Client: A phenylalanine on a strand of the target sits in the middle of this site, with valines and an isoleucine close by in sequence and helix residues alongside. The target is a DUF370 domain-containing protein from an unclassified Ruminococcus, and the starting binder is a nanobody. What makes a design better here? These are the two chains, each numbered straight along the sequence as shown.
Target: MYLHIGSDHIVMTKDIVGIFNIERTSVSEDTKNYLRSAAARGHEVSCTDDIPRSFIVTFDKINLDEKVHISRISPSTIEKRINNR
Starting nanobody: QVQLVESGGGLVQPGGSLRLSCAASGSIYGLYNMGWYRQAPGKQRELVAHILRGGLTGYADSVKGRFTISRDNAKNTVYLQMNSLKPEDTAVYYCNEGSAGRLGNFILIRGGLESWGQGTQVTVSS

Folding the sequences together gives this model.
Amino acid sequence: MYLHIGSDHIVMTKDIVGIFNIERTSVSEDTKNYLRSAAARGHEVSCTDDIPRSFIVTFDKINLDEKVHISRISPSTIEKRINNR
Amino acid sequence: QVQLVESGGGLVQPGGSLRLSCAASGSIYGLYNMGWYRQAPGKQRELVAHILRGGLTGYADSVKGRFTISRDNAKNTVYLQMNSLKPEDTAVYYCNEGSAGRLGNFILIRGGLESWGQGTQVTVSS
């Protein structure tokens, strides 16, 4: 099963590790460093041109490939879509 | 099968420090998210800190600023540095794979292993 996360981007639900809210709260320095590192190594996928509201972390166990997907979709909407199967 | 062994607990006074270790073996290459949990007598087990394979961390509000989770992927080991310990931190501490739950702004989706180790006891008392 897959999940649409904006701008025709999709991820496999089985690969989703977590959903992180960035719309309402100061992001910790550790989180900022994580995002900067992911971007610098090409592990960041931007799924929106709009102001981001969440990022989704995926992990492909076969390739050991951790990616960050920046989305305009709210964390609660993404959570509902995951639970819809 | 993944095997996790917790160690480093002990008896300390309030304000003291401990460093817990979680050594992982077996099929660890698939482990990407590790969490430290604790369970006090008569309480539900709670997630207190998590760390992703790529280093992203999160903490429960009750331990933020006092506990630091870290990992050494080459050694398949996760650590929990606990500073400024309080009597309220007294519990058995467990590590597990695949943190599930909420830690502040984090919604962690993939749950942990079905089986838990024996954990390591942390006791903070004067």

Consultant: That phenylalanine is target Phe20. Its strand, target Val17 to Asn21, lies beside strand residues Phe55, Val57, Phe59, Leu64 and Glu66 and helix residues such as Thr31, Tyr34, Glu79 and Ile82. The starting nanobody reaches them with all three of its variable loops, CDR1 to CDR3. Everything here, poses and verdicts alike, comes from computer models of the complex and how favorable their interfaces look, not from measurement. The starting design is the first reference.

Client: Begin with binder Arg110, late in CDR3. Its side chain hydrogen-bonds to the backbone of target Lys14 and lies against target Ile16 and Val17, though target Lys61, also positive, is close. What does Arg110→Ile do?

Consultant: It brings a predicted loss, so the reference stays. Ile110 keeps only the contact with target Val17. The hydrogen bond to Lys14 and the contact with Ile16 are gone, and binder Leu56 also loses target Phe55. A likely reason is that isoleucine's side chain cannot hydrogen-bond; escaping the like charge of Lys61 doesn't make up for that in the prediction.

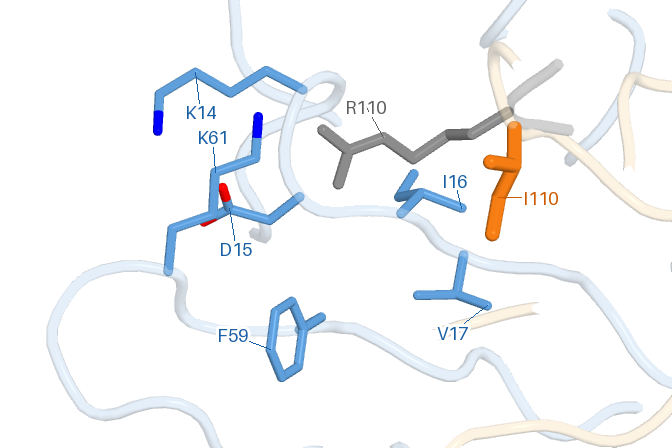
Close-up of Arg110→Ile, with the old side chain in gray, the new one in orange and target residues, including Lys14, Ile16, Val17 and Lys61, in blue. The close-ups each come from a single predicted structure, whose polar contacts are dashed; the discussion ignores those that don't recur across predictions.

Client: Binder Phe106 is at the tip of CDR3, against target Phe20. What about Phe106→Met?

Consultant: No real change is predicted, and the reference stays. Met106 still rests on target Phe20, while binder Tyr29 picks up target Leu64 and binder His50 picks up Phe20. Methionine is also large and hydrophobic, which probably explains why it can stand in for the aromatic ring.

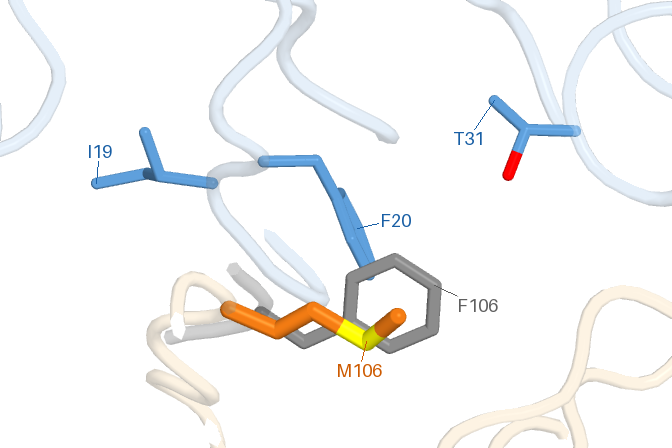
Close-up of Phe106→Met, with target Ile19, Phe20 and Thr31 drawn.

Client: Binder Gly58, in CDR2, has no side chain and no steady contact with the target. Consider Gly58→Glu.

Consultant: This candidate shows a predicted gain and becomes the new reference. Glu58 makes only a faint contact with target Phe20, and binder Leu108 now meets target Val17. Glutamate gives this position a side chain that can reach the target, which may help, but such light contacts don't fully account for the result.

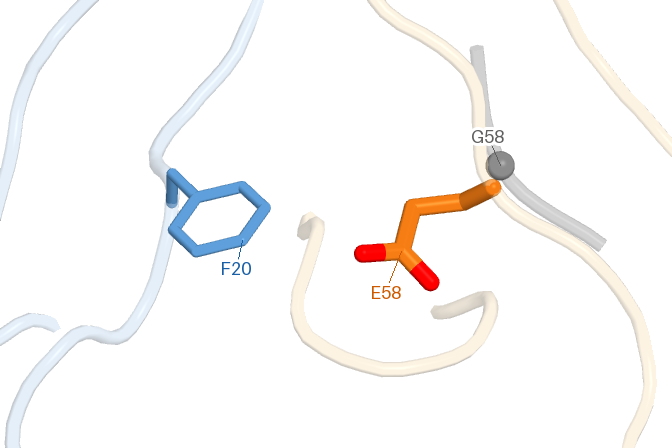
Close-up of Gly58→Glu, with target Phe20 drawn.

Client: Next come two substitutions together, Tyr29→Trp + Leu52→Asp. Binder Tyr29, in CDR1, touches target Lys61, and binder Leu52, in CDR2, sits on target Val17 and Val57.

Consultant: The pair brings a large predicted loss, and the reference is kept. The model no longer places the binder reliably, so there are no new contacts worth reading. A charged aspartate is a poor match for two valines, which may contribute, but the pair can't show how much each substitution costs.

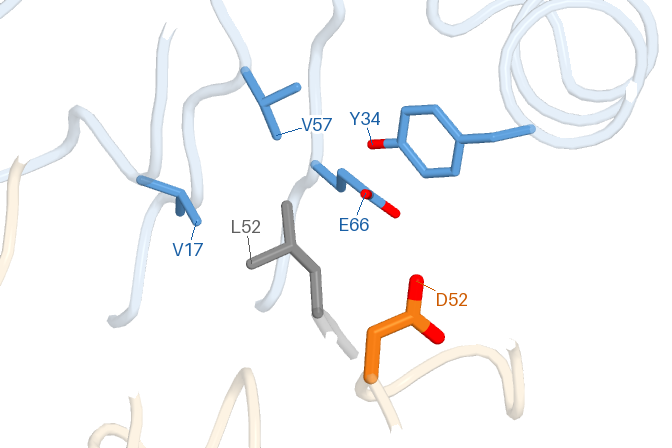
Close-up of Leu52→Asp, with target Val17, Tyr34, Val57 and Glu66 drawn.

Client: Another pair is Asn33→Leu + Leu56→Phe. Binder Asn33, in CDR1, only grazes target Val17. Binder Leu56, in CDR2, lies among target Phe20, Thr31, Tyr34 and Phe55.

Consultant: A large loss is predicted, and the reference doesn't move. Yet the contacts look healthy: Leu33 sits more firmly on Val17, and Phe56 keeps all four of its partners. They don't explain the drop, and neither substitution can be singled out for it.

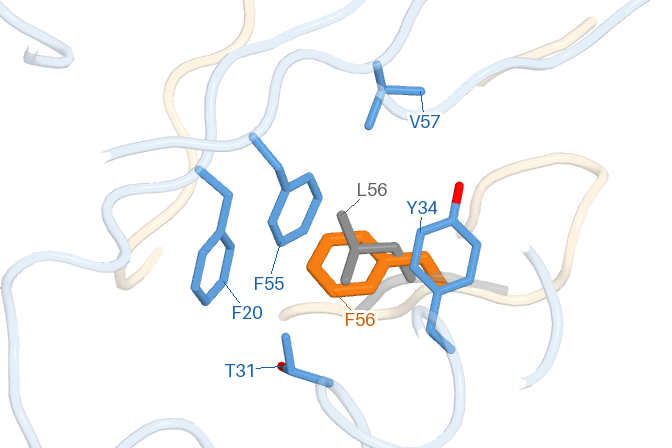
Close-up of Leu56→Phe, with target Phe20, Thr31, Tyr34, Phe55 and Val57 drawn.

Client: Back to binder Phe106, which in the current reference touches target Gly18, Ile19 and Phe20. What follows from Phe106→Asp?

Consultant: The predicted loss is large, so the reference stands. Asp106 has only slight contact with target Ile19, Phe20 and Asn21. Around it, binder Leu52 loses Val57, binder Asn105 loses Phe20, and the hydrogen bond from the backbone of binder Gly54 to target Glu66 disappears. Binder Tyr32 gains contacts with Val57 and Glu66, including a hydrogen bond to Glu66, but these don't rescue the candidate. The probable cause is a small, charged side chain where the target offers a hydrophobic surface.

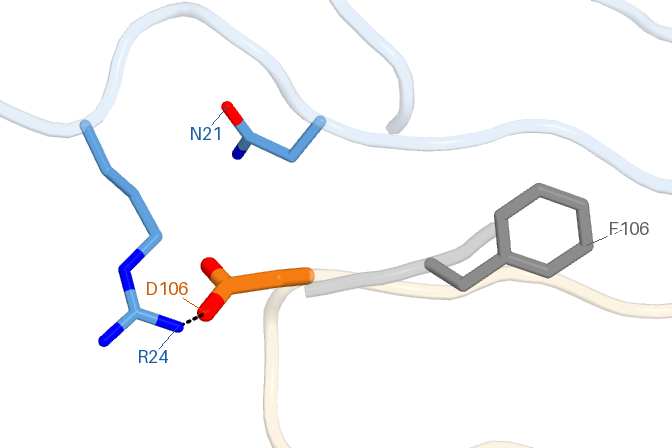
Close-up of Phe106→Asp, with the old binder laid onto the new pose and target Asn21 and Arg24 drawn.

Client: Binder Gly98 is at the start of CDR3 and has no steady contact with the target. What does Gly98→Pro do?

Consultant: It gives a predicted gain and is carried forward as the reference. Pro98 doesn't touch the target either, and binder Leu56 even loses its contact with Phe20, so the contacts don't explain the improvement. Proline is much more rigid than glycine, and one possibility is that it steadies the loop in a suitable shape.

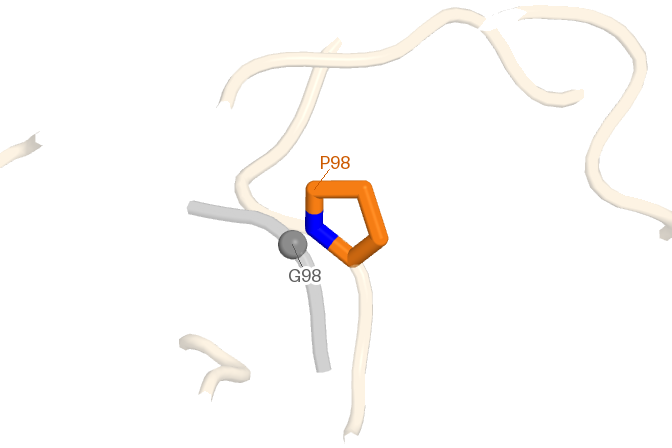
Close-up of Gly98→Pro, with no target residue near enough to be drawn.

Client: Now binder Tyr29 on its own, in CDR1. In this reference it has no steady target contact. How does Tyr29→Phe fare?

Consultant: The prediction is essentially level, and the reference remains. Phe29 doesn't meet the target either; the one shift is that binder Asn105 gains target Thr25. The substitution removes only a hydroxyl group, which seems to have no important partner here.

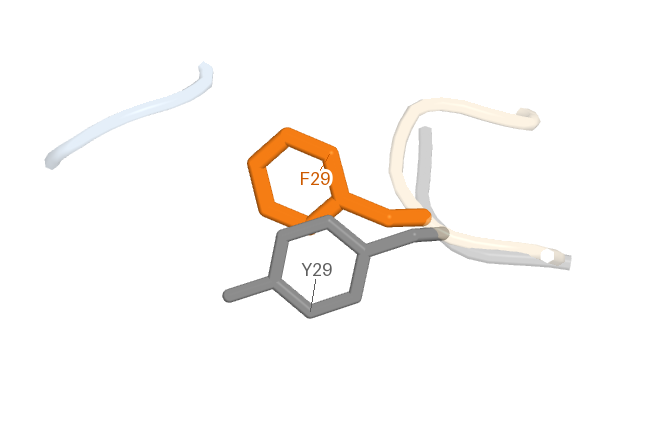
Close-up of Tyr29→Phe, with no target residue near enough to be drawn.

Client: Binder Leu52 can also be tested alone. It still covers target Val17 and Val57. What about Leu52→Phe?

Consultant: A large loss is predicted, and the substitution isn't kept. Phe52 touches the same two valines, and binder Ile107 even gains target Pro75, so the contact list gives no direct explanation. The ring is bulkier than leucine, and it may simply fit this spot less well.

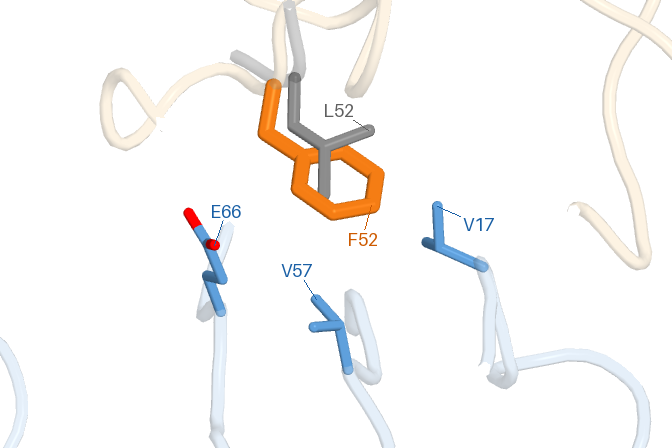
Close-up of Leu52→Phe, with target Val17, Val57 and Glu66 drawn.

Client: What if the CDR2 glutamate is taken back out, Glu58→Gly? In this reference, Glu58 rests on target Phe20.

Consultant: That is a predicted loss, so Glu58 stays in the reference. Gly58 has no steady contact with the target, and binder Leu52 also loses Val17. This mirrors the earlier gain at the position and supports the idea that a side chain is useful here, even if its contact is modest.

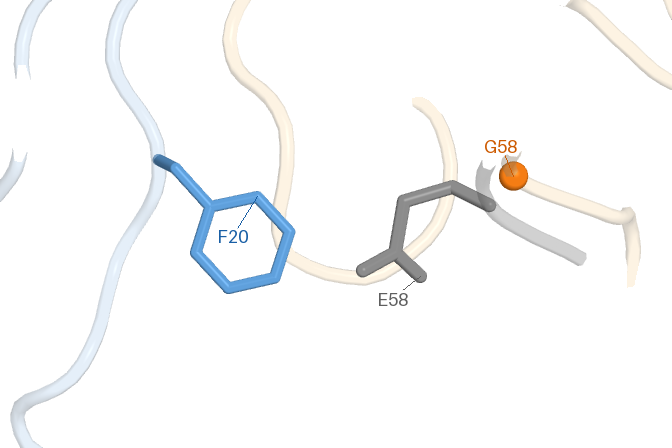
Close-up of Glu58→Gly, with target Phe20 drawn.

Client: Binder Ile107, in CDR3, pairs backbone to backbone with target Ile19, and its side chain touches target Glu79. Would Ile107→Arg change the picture, given that arginine is positive and Glu79 negative?

Consultant: It does, with a predicted loss, and the reference is unchanged. Arg107 keeps the backbone pairing and the contact with Glu79, and it does form a salt bridge there. Elsewhere, though, binder Arg110 loses a hydrogen bond to the backbone of target Thr13 and ends up near the like charge of Lys61. Those changes may outweigh the new salt bridge.

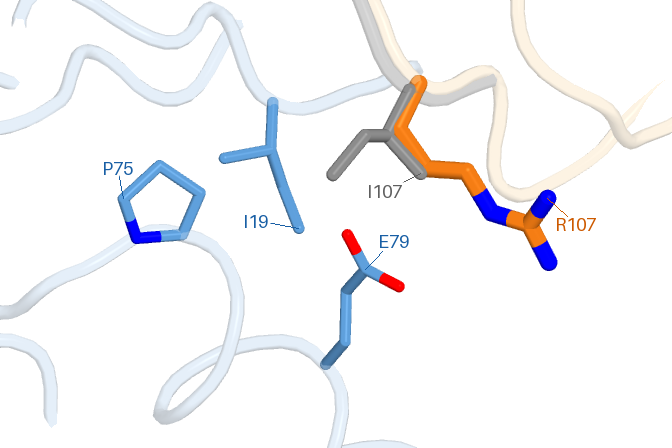
Close-up of Ile107→Arg, with target Ile19, Pro75 and Glu79 drawn.

Client: Binder Gly54, in CDR2, uses its backbone to hydrogen-bond to target Glu66. Try Gly54→Pro.

Consultant: This candidate suffers a large predicted loss, and the reference holds. The hydrogen bond to Glu66 is gone. Pro54 rests on target Tyr34 instead, and binder Ile109 gains Gly18, but binder Leu52 loses Val57. Proline restricts the backbone far more than glycine does, which may be why the loop no longer makes its bond.

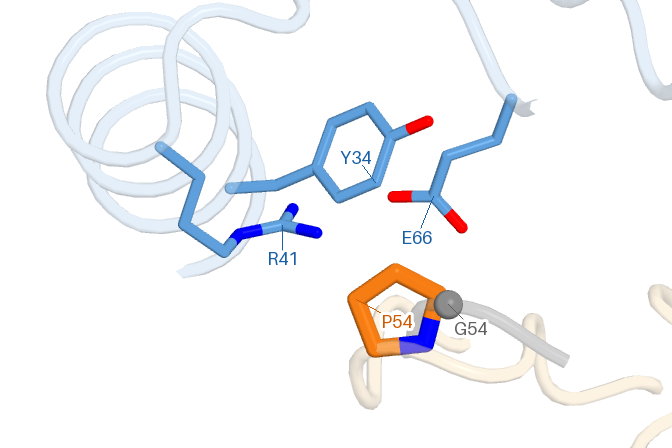
Close-up of Gly54→Pro, with target Tyr34, Arg41 and Glu66 drawn.

Client: Return to binder Leu52, this time with a side chain of the same size but a different shape: Leu52→Ile.

Consultant: A loss is predicted again, plain rather than large, and Leu52 stays. Ile52 keeps target Val57 and adds Tyr34 and Glu66, but it gives up Val17, while binder Leu56 gains Phe20. Isoleucine branches closer to the backbone, so it probably can't cover both valines as leucine does.

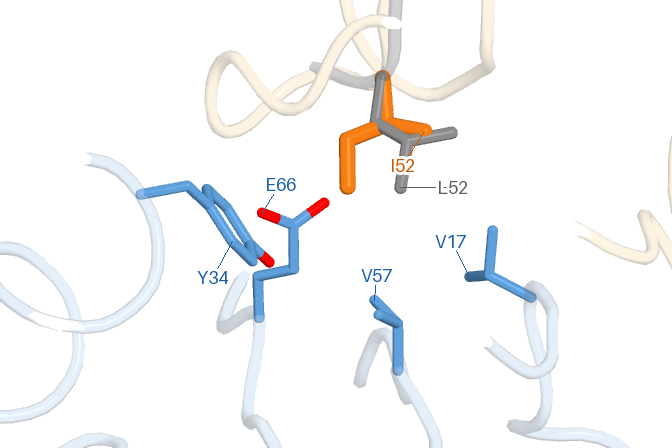
Close-up of Leu52→Ile, with target Val17, Tyr34, Val57 and Glu66 drawn.

Client: Now two prolines together, Tyr32→Pro + Ala100→Pro. Binder Tyr32, in CDR1, touches target Val17 and Phe59 and hydrogen-bonds to target Glu66. Binder Ala100, in CDR3, has no steady target contact.

Consultant: The pair earns a predicted gain and becomes the reference. Pro32 gives up all of the tyrosine's contacts, and Pro100 makes none. In CDR3, binder Ile109 trades its side-chain contact with Val17 for one with Gly18, while binder Arg110 gains Ile16 and a backbone-to-backbone hydrogen bond with Val17. Stiffer loops could favor this arrangement, but the two substitutions aren't separated, so neither can claim the gain.

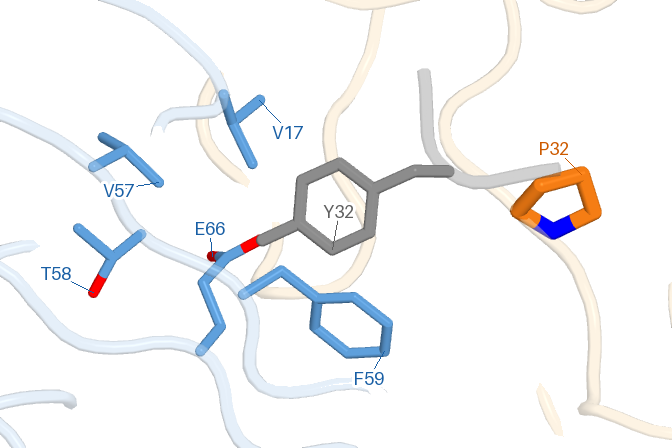
Close-up of Tyr32→Pro, with target Val17, Val57, Thr58, Phe59 and Glu66 drawn.

Client: Consider Leu56→Asp + Asn105→Phe. Binder Leu56 now sits against target Thr31, Tyr34 and Phe55. Binder Asn105, in CDR3, touches target Phe20 and Thr25 and pairs backbone to backbone with target Asn21.

Consultant: The predicted loss is large, and the reference is retained. Once more the model can't settle on a placement, so the new side chains have no contacts to interpret. Putting a charge beside Tyr34 and Phe55 is a plausible part of the problem, but the effect of Asn105→Phe can't be told apart from it.

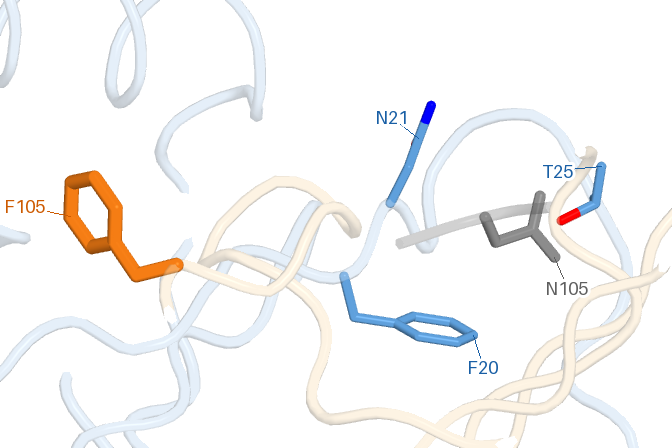
Close-up of Asn105→Phe, with the variant laid onto the earlier design's pose and target Phe20, Asn21 and Thr25 drawn.

Client: And Arg53→Asn + Arg110→Phe? Binder Arg53, in CDR2, lies on target Phe59. Binder Arg110 now hydrogen-bonds through its side chain to the backbone of target Thr13, touches Lys14 and Ile16, and pairs with Val17 through its backbone.

Consultant: Together they give a predicted loss, and the reference stays in place. Asn53 keeps Phe59 and adds a backbone hydrogen bond to target Glu66. Phe110 retains only Ile16. Binder Pro32 and Phe106 gain contacts with Val17, and Pro32 also reaches Phe59, but binder Leu52 loses Val17. The hydrogen bonds lost at position 110 are a likely factor, as phenylalanine's side chain can't make them, though the pair doesn't prove it.

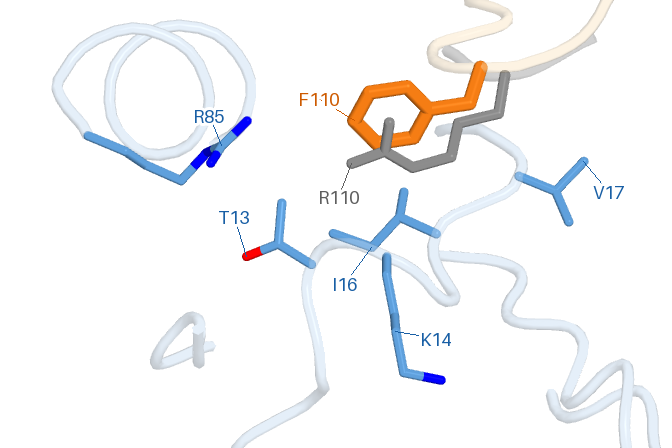
Close-up of Arg110→Phe, with target Thr13, Lys14, Ile16, Val17 and Arg85 drawn.

Client: So which design comes out on top overall?

Consultant: The reference that carries Tyr32→Pro, Gly58→Glu, Gly98→Pro and Ala100→Pro. Its predicted gain over the starting design is large, and the model places it with confidence. Whether it binds in reality is unknown.
Best design: QVQLVESGGGLVQPGGSLRLSCAASGSIYGLPNMGWYRQAPGKQRELVAHILRGGLTEYADSVKGRFTISRDNAKNTVYLQMNSLKPEDTAVYYCNEPSPGRLGNFILIRGGLESWGQGTQVTVSS

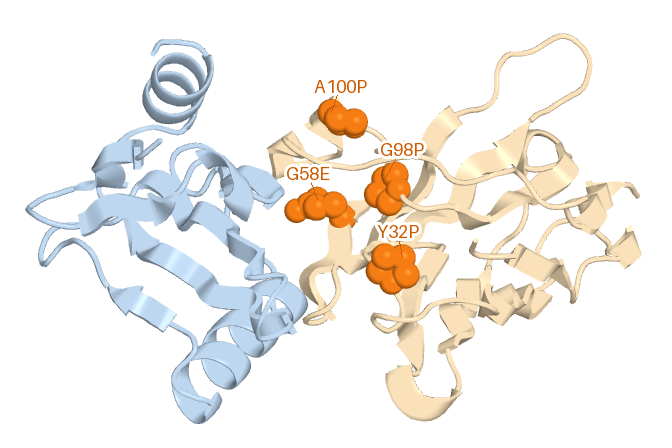
The whole final complex, with the target in pale blue, the binder in pale orange and the side chains that differ from the start as orange spheres.

Client: What, then, does this target want from a binder?

Consultant: The predictions favor a hydrophobic core with a few well-placed hydrogen bonds. At binder position 106, use a large hydrophobic side chain against target Gly18, Ile19 and Phe20: phenylalanine and methionine come out level, while aspartate does badly. At 52, keep leucine over target Val17 and Val57, since both isoleucine and phenylalanine lose ground when tested alone. Leucine also looks sensible at 56, beside Thr31, Tyr34 and Phe55, but its replacements were only tried alongside other substitutions.

Polar contacts matter at the edges. Arginine at 110 is favored for its reach to the backbone around target Thr13 and Lys14; isoleucine alone is worse, and phenylalanine is worse as part of a pair. Glycine at 54 suits the backbone bond to Glu66, and proline there is strongly disfavored. At 107, keep isoleucine: an added salt bridge to Glu79 doesn't guarantee a gain. At 58, glutamate is preferred to glycine in both directions of the swap.

Positions away from the target count too. Proline at 98 is favored without touching it, and prolines at 32 and 100 are favored as a pair. Avoid putting a charge into the hydrophobic center, and don't judge a candidate by its number of contacts alone: some keep nearly all of them and still fall sharply in the predictions.